# Fitting a minibinder to a DUF469 family protein

The target is a DUF469 family protein from Gammaproteobacteria. Its binding site combines an exposed β-strand edge with a neighboring helix that bears both hydrophobic and acidic side chains.

Target sequence: MANPKMKRRLRKKLYLDDFAVLGFDFSCEIDSNSELDVDGFFDGLIQLIESRNLLIGGVGTETEFSGFITSNERYSSATDEDREALKSWFDSVKGLDNIKVEPLCDAHYGY

Starting minibinder, 88 residues: DEEEEEEEDLEILIRIRVKLPNGRYGNAKVKLVNGEITMEADEELEEYLEEINRIIEGAIELAEEEEEEEKPKRKIYFLFFLNAARLQ

Backbone model:
């Protein structure tokens, strides 16, 4: 599991909390036996984030990837539809396990 | 015994995508391998490089802290999708 202290510090250092009122965290594990193409994974994720007008900050290792997502529109919130789209997309990626998409929370005061 | 596949101790990969004021996007990729940093950045990001470099330095600092708190990791990945309006 990713270090909770690192996720909070990442959010603060990236200034993502200036944009949105509500956002959500996510996490997943990467099967070590999978042939996950990290660049392809990021390309697909970026396109989903872009198409829904969101922002993302994520960090991972060879075994996990986690982060947080907020609206790209100032003073707006990510939505439960965004969460569902993220979950469905992660479910479609071969080689990911234990996918979690957390409930909406205040983007300024995560962790 | 394919030694080439097992030679990396710490590798940091950073993907950055930025929504620009004109609605287009710029991309940057940064790699840190054995202490050596390489960067590829779209020309459109030139005026934001100072802020982007601060983000990169922060990410590397966080990656080094994660390594200290847990068993060493061979690769650490970052993905950032940012808005240029907030990089000034």
């Amino acid at each position: 599991m990713a270090n909770p202290k690192m996720k909070r510090r990442l959010r603060k250092k990236l200034y993502l909390d200036d944009f949105a009122v509500l956002g959500f965290d996510f996490s997943c594990e990467i099967d070590s036996n999978s042939e996950l193409d990290v660049d392809g994974f990021f390309d697909g994720l970026i396109q989903l984030i872009e198409s829904r007008n969101l922002l993302i900050g994520g960090v991972g290792t060879e075994t996990e990837f986690s982060g947080f997502i907020t609206s790209n529109e100032r003073y707006s919130s990510a939505t439960d539809e965004d969460r569902e789209a993220l979950k469905s997309w992660f479910d479609s990626v071969k080689g990911l396990d234990n996918i979690k998409v957390e409930p909406l929370c205040d983007a300024h005061y995560g962790y | 015994d394919e030694e080439e596949e097992e030679e990396e101790d710490l590798e940091i990969l950073i993907r950055i995508r930025v929504k620009l004021p004109n609605g287009r996007y710029g991309n940057a990729k940064v790699k840190l391998v054995n202490g050596e940093i390489t960067m590829e950045a779209d020309e459109e990001l030139e005026e934001y490089l100072e802020e982007i470099n601060r983000i990169i330095e922060g990410a590397i600092e966080l990656a080094e802290e994660e390594e200290e708190e847990e068993k060493p990791k061979r690769k650490i990945y970052f993905l950032f999708f940012l808005n240029a309006a907030r990089l000034q």

All structures and binding effects described here are predicted by computation, and none has been measured.

The binder's fourth strand pairs with the target's edge: binder Y77, L79 and F81 make backbone hydrogen bonds with target G60, G58 and I56, respectively. Each mutant is built on the running best, initially the starting design, and its mutations carry forward only if predicted binding improves.

## The polar rim

Binder mutations L32Y and R74K together are predicted to leave affinity about as it is. Neither position, in the second strand and a loop respectively, holds a steady target contact before or after. The salt bridges from binder R15 and K29 to target D39 disappear at no evident cost.

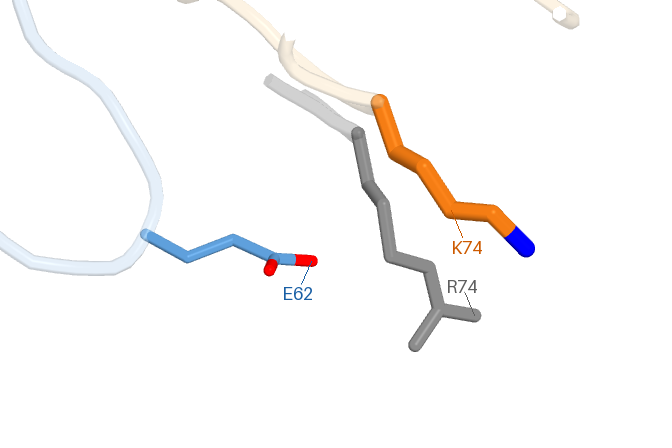
Binder R74K near target E62, with the old side chain gray, the new one orange and target residues blue. These views use one predicted model apiece and draw its polar contacts as dashes; the text counts only contacts that most of the models share.

For E66V, in the binder's helix, the computed verdict is neutral. Glutamate and valine both rest against target M6, suggesting that this contact needs some hydrocarbon surface but no charge.

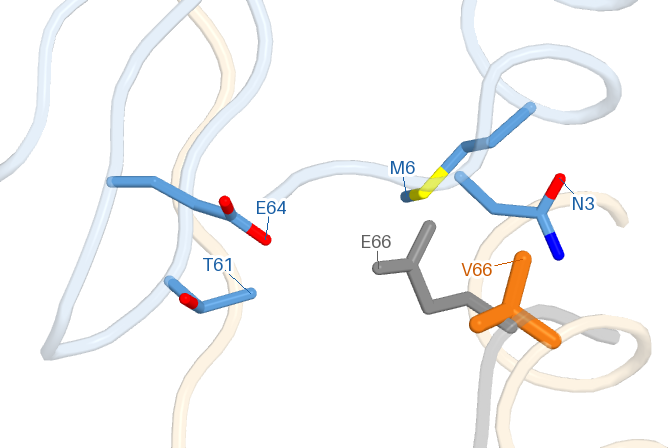
Binder E66V with target N3, M6, T61 and E64.

What K29Q does is reduce predicted binding. Without its charge, this second-strand residue gives up its salt bridge to target D39. Binder R15 also loses its bridge to that aspartate, and binder L79 parts from target I56. The same bridges vanish harmlessly in the L32Y and R74K mutant, so their loss alone is an incomplete explanation.

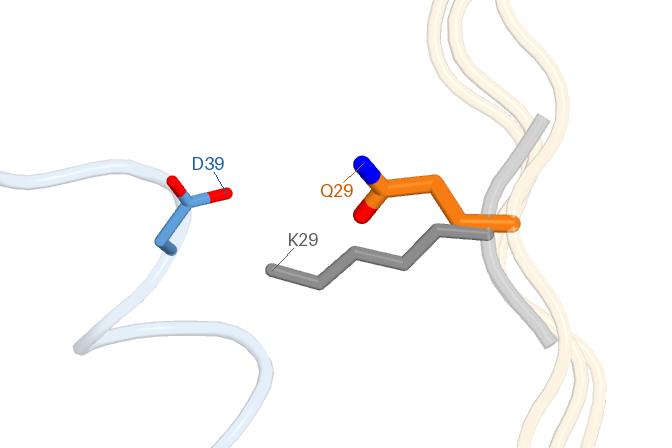
Binder K29Q with target D39.

The E70Q mutant's affinity is estimated to be close to that of the running best. This binder loop position has no lasting contact with the target as either an acid or an amide, so removing its charge probably changes little.

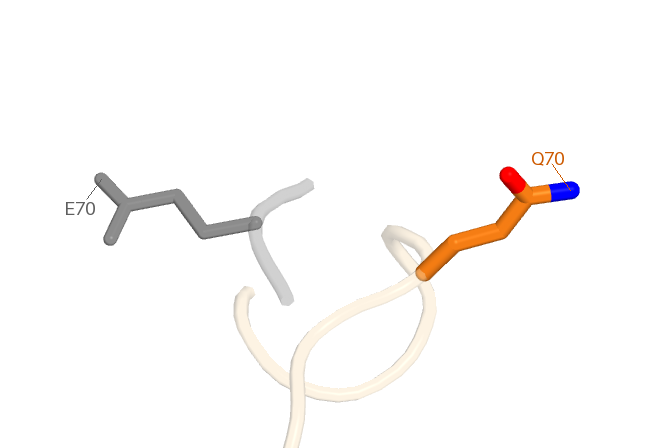
Binder E70Q, with the old binder laid onto the new pose and no target residue near enough to draw.

## The paired strand and its neighbors

With L79K, the modelled interaction loses a great deal of strength. Leucine, in the middle of the binder's fourth strand, nestles among target F42, L45, I46, I56 and F65. With lysine, no reliable bound arrangement emerges. The likely cause is the cost of stripping water from a charged group and burying it among hydrophobic residues with no countercharge.

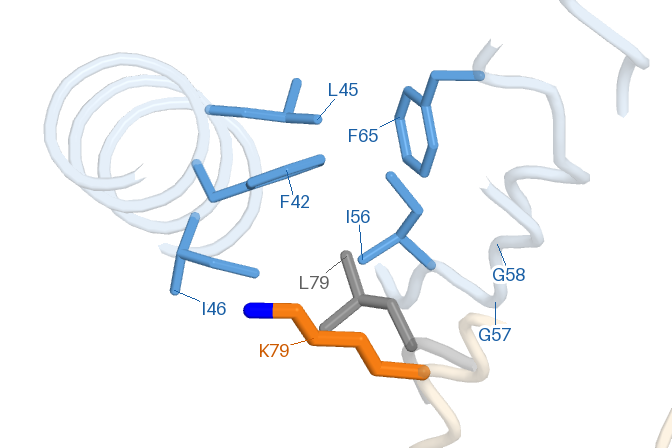
Binder L79K with target F42, L45, I46, I56 and F65.

K73A and K75A together leave predicted affinity essentially unchanged. Binder loop position 73 has no steady partner in either form. At the start of the fourth strand, K75 lies against target E62, whereas alanine only grazes target G60, T61 and E62. Both lysine side chains appear dispensable here.

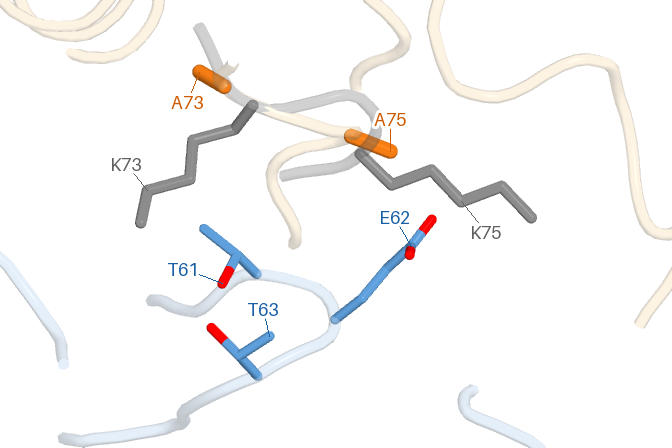
Binder K75A and K73A with target T61, E62 and T63.

For R15K with A63H, the computed verdict is strongly unfavorable. In the binder's first strand, R15 bridges target D39 and D43 while leaning on target F42; lysine keeps only the D39 bridge. In the binder's helix, A63 just brushes target M6, and histidine finds no steady partner. Other losses include the contact between binder L79 and target I56. Arginine's broad, flat guanidinium group may span this acidic and aromatic patch better than lysine's amine, but the effects of the two mutations cannot be separated.

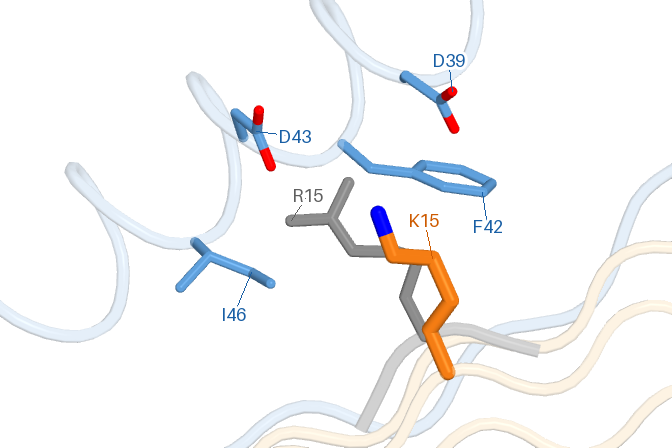
Binder R15K with target D39, F42, D43 and I46.

What K71P and R86Y do together is boost predicted binding, and this mutant becomes the running best. Both sit in binder loops. R86 touches target F19, while tyrosine spreads across target Y15, L16, F19 and L55, a hydrophobic patch suited to an aromatic ring. Position 71 has no steady contact before or after, but nearby binder R74 and K75 gain backbone hydrogen bonds to target E62. Proline may stiffen its loop and tyrosine may improve packing, though neither can be credited alone.

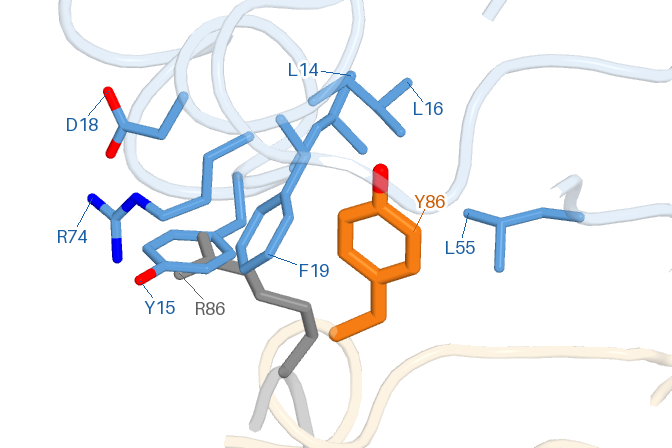
Binder R86Y with target Y15, L16, F19, L55 and R74.

The affinity of the R17I and F78L mutant is estimated to be far below that of the running best. At first-strand position 17, isoleucine keeps arginine's contact with target I46 but loses the salt bridge to target E50. At fourth-strand position 78, leucine meets target V59 just as phenylalanine does. Binder R15 also loses a hydrogen bond to the backbone of target D39. It is tempting to blame the missing salt bridge, but the most visible change in a double mutant need not be the cause.

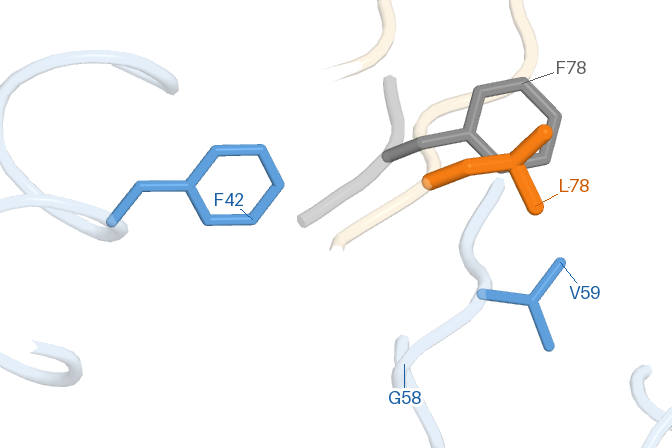
Binder F78L with target F42, G58 and V59.

## Between the target's helix and strand edge

With F81V, the modelled interaction gains strength, and the mutation joins K71P and R86Y in the running best. Phenylalanine reaches from the fourth strand to target helix residues I46, I49 and E50. Valine sits against target I49 and I56, preserving the backbone bond to I56. Binder L82 gains a backbone hydrogen bond to target N72, and binder Y86 bonds to the backbone of target R74, although binder R74 releases target E62. A compact, β-branched side chain favors strand geometry and may let this end of the strand settle more closely.

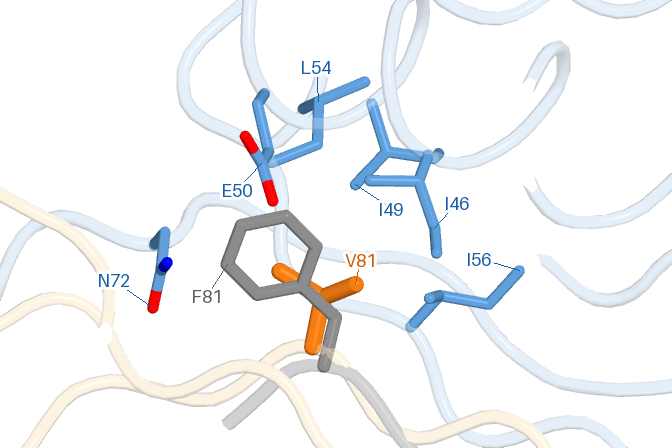
Binder F81V with target I46, I49, E50, I56 and N72.

Y77Q, also in the fourth strand, is expected to leave affinity much as it is. Glutamine gives up tyrosine's contacts with target V38 and T61, but retains target F42 and the backbone bond to target G60. The strand pairing may matter more here than the ring.

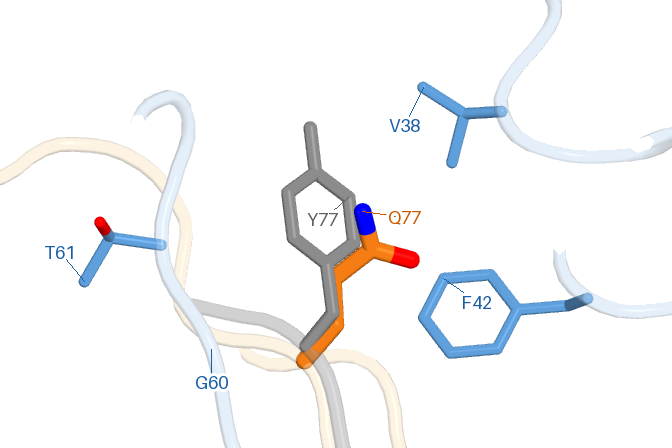
Binder Y77Q with target V38, F42, G60 and T61.

For K73L, the computed call is neutral. In the running best, this binder loop lysine now lies against target T61, and leucine does the same, presumably standing in for lysine's hydrocarbon stem.

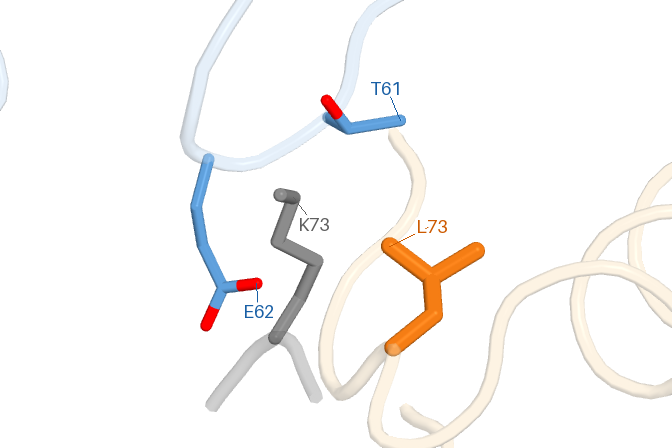
Binder K73L with target T61 and E62.

K75R and I76F, neighbors in the fourth strand, basically leave predicted binding as it was. Arginine reproduces lysine's packing and backbone hydrogen bond with target E62. Phenylalanine settles against target T61, where isoleucine only skims target V59, G60 and T61. A fuller contact does not necessarily bring a benefit.

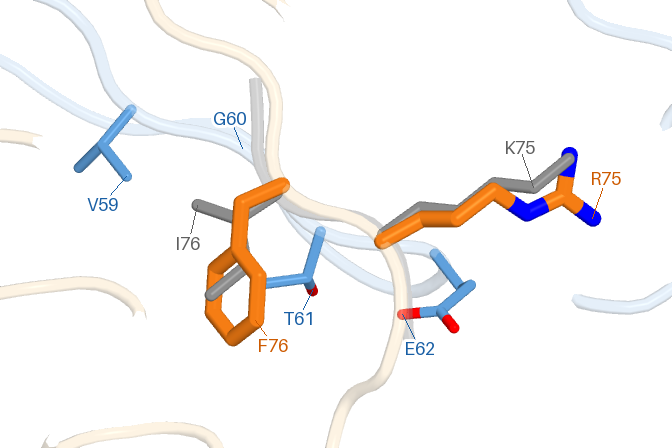
Binder K75R and I76F with target V59, G60, T61 and E62.

The V81A mutant's affinity is estimated to be lower than that of the running best. Alanine maintains the backbone bond to target I56 but loses valine's packing against target I49 and I56. The bond from binder L82 to target N72 also goes. A lone methyl group seems too small to fill this space.

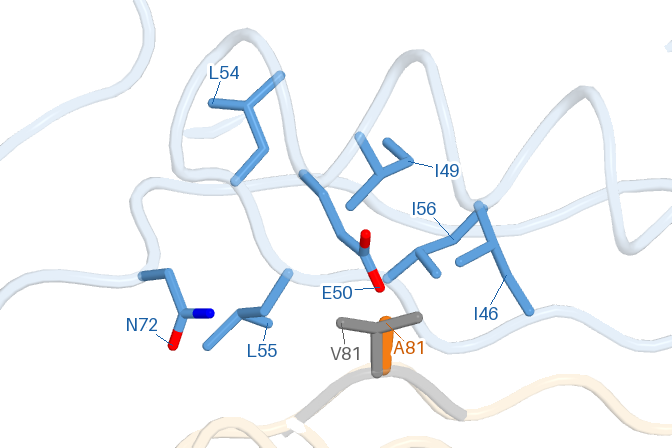
Binder V81A with target I46, I49, I56 and N72.

With F80Y, the modelled interaction keeps about the strength of the running best. Either ring extends from the fourth strand over target G57, whose lack of a side chain leaves room for a flat aromatic group. The added hydroxyl finds no new partner.

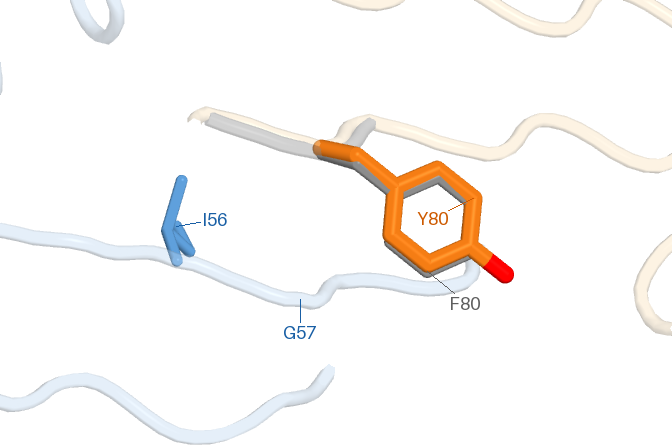
Binder F80Y with target I56 and G57.

## Around target I46 and E50

R17K with F78L is predicted to weaken affinity. Lysine retains arginine's contact with target I46 and its salt bridge to target E50, and leucine still touches target V59, so the local contacts do not explain the decline. Farther away, binder K75 lets go of target E62, and binder R15 loses its bridge to target D39. This mutant shares F78L with the R17I mutant, which casts suspicion on losing the ring, though F78L is never tested alone.

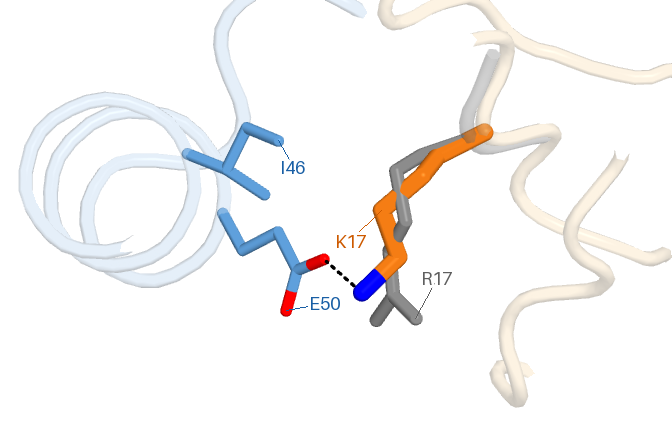
Binder R17K with target I46 and E50.

For R17E with K75R, the computed verdict is neutral. Glutamate still rests on target I46, but replaces the salt bridge to target E50 with a close approach of like charges. Binder R75 keeps the backbone bond to target E62 without lysine's packing. Tolerance of this charge reversal suggests that the position 17 bridge contributes little, perhaps because water screens it, and points further toward F78L in the earlier pairs.

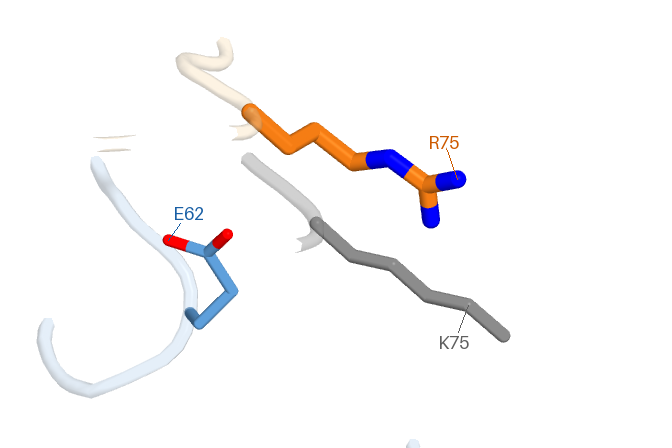
Binder K75R with target E62.

What V81M does is reduce predicted binding. Methionine keeps valine's contacts with target I49 and I56 and adds target I46 and E50, yet binder L82 loses its hydrogen bond to target N72. Of the residues tried at position 81, only valine supports that bond, so proper seating of the strand may count for more than reach.

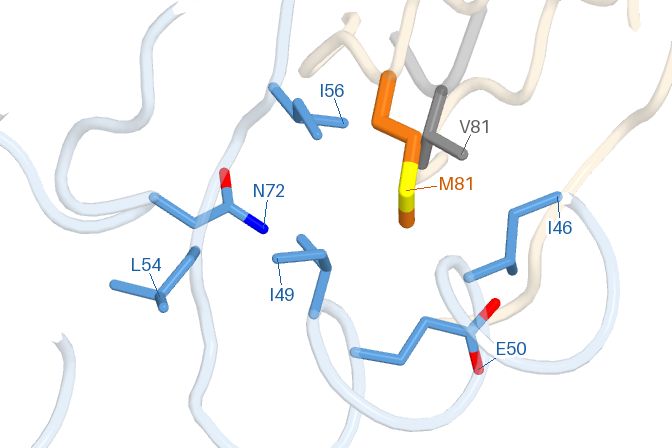
Binder V81M with target I46, I49, E50, I56 and N72.

## The whole interface

The best design overall carries K71P, F81V and R86Y, and is predicted to bind far better than the starting design, with a confidently modelled interface.

Final sequence: DEEEEEEEDLEILIRIRVKLPNGRYGNAKVKLVNGEITMEADEELEEYLEEINRIIEGAIELAEEEEEEEPPKRKIYFLFVLNAAYLQ

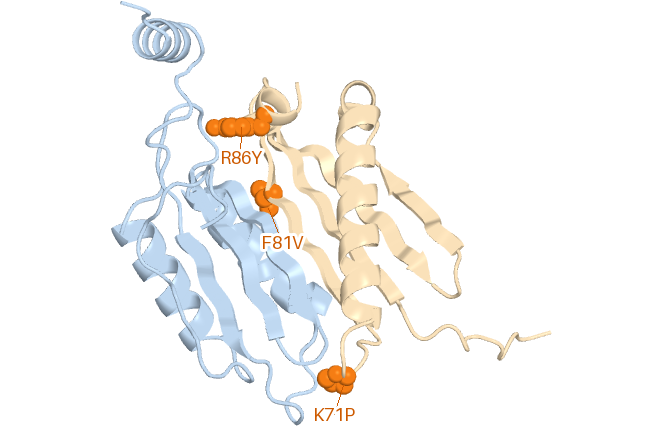
The final complex, with the target pale blue, the binder pale orange and the side chains changed by K71P, F81V and R86Y as orange spheres.

The predictions favor a binder strand that pairs with target G60, G58 and I56 through positions 77, 79 and 81, secured at its ends by hydrogen bonds to target E62 and N72. Binder position 79 calls for a hydrophobic side chain such as leucine. Position 81 does best with compact, branched valine, while position 77 accepts tyrosine or glutamine and position 80 either phenylalanine or tyrosine.

Around that strand, the predictions favor binder P71 together with Y86, whose ring ends up against target R74. They also support keeping binder R15 opposite target D39, F42 and D43, and keeping binder F78, although the evidence for all these positions comes from paired mutations. Lysine is preferred to glutamine at binder position 29, whereas charge seems to matter little at binder positions 17, 66, 70, 73 and 75. The clearest things to avoid are a buried charge at position 79 and a side chain at 81 that is either too small or too bulky.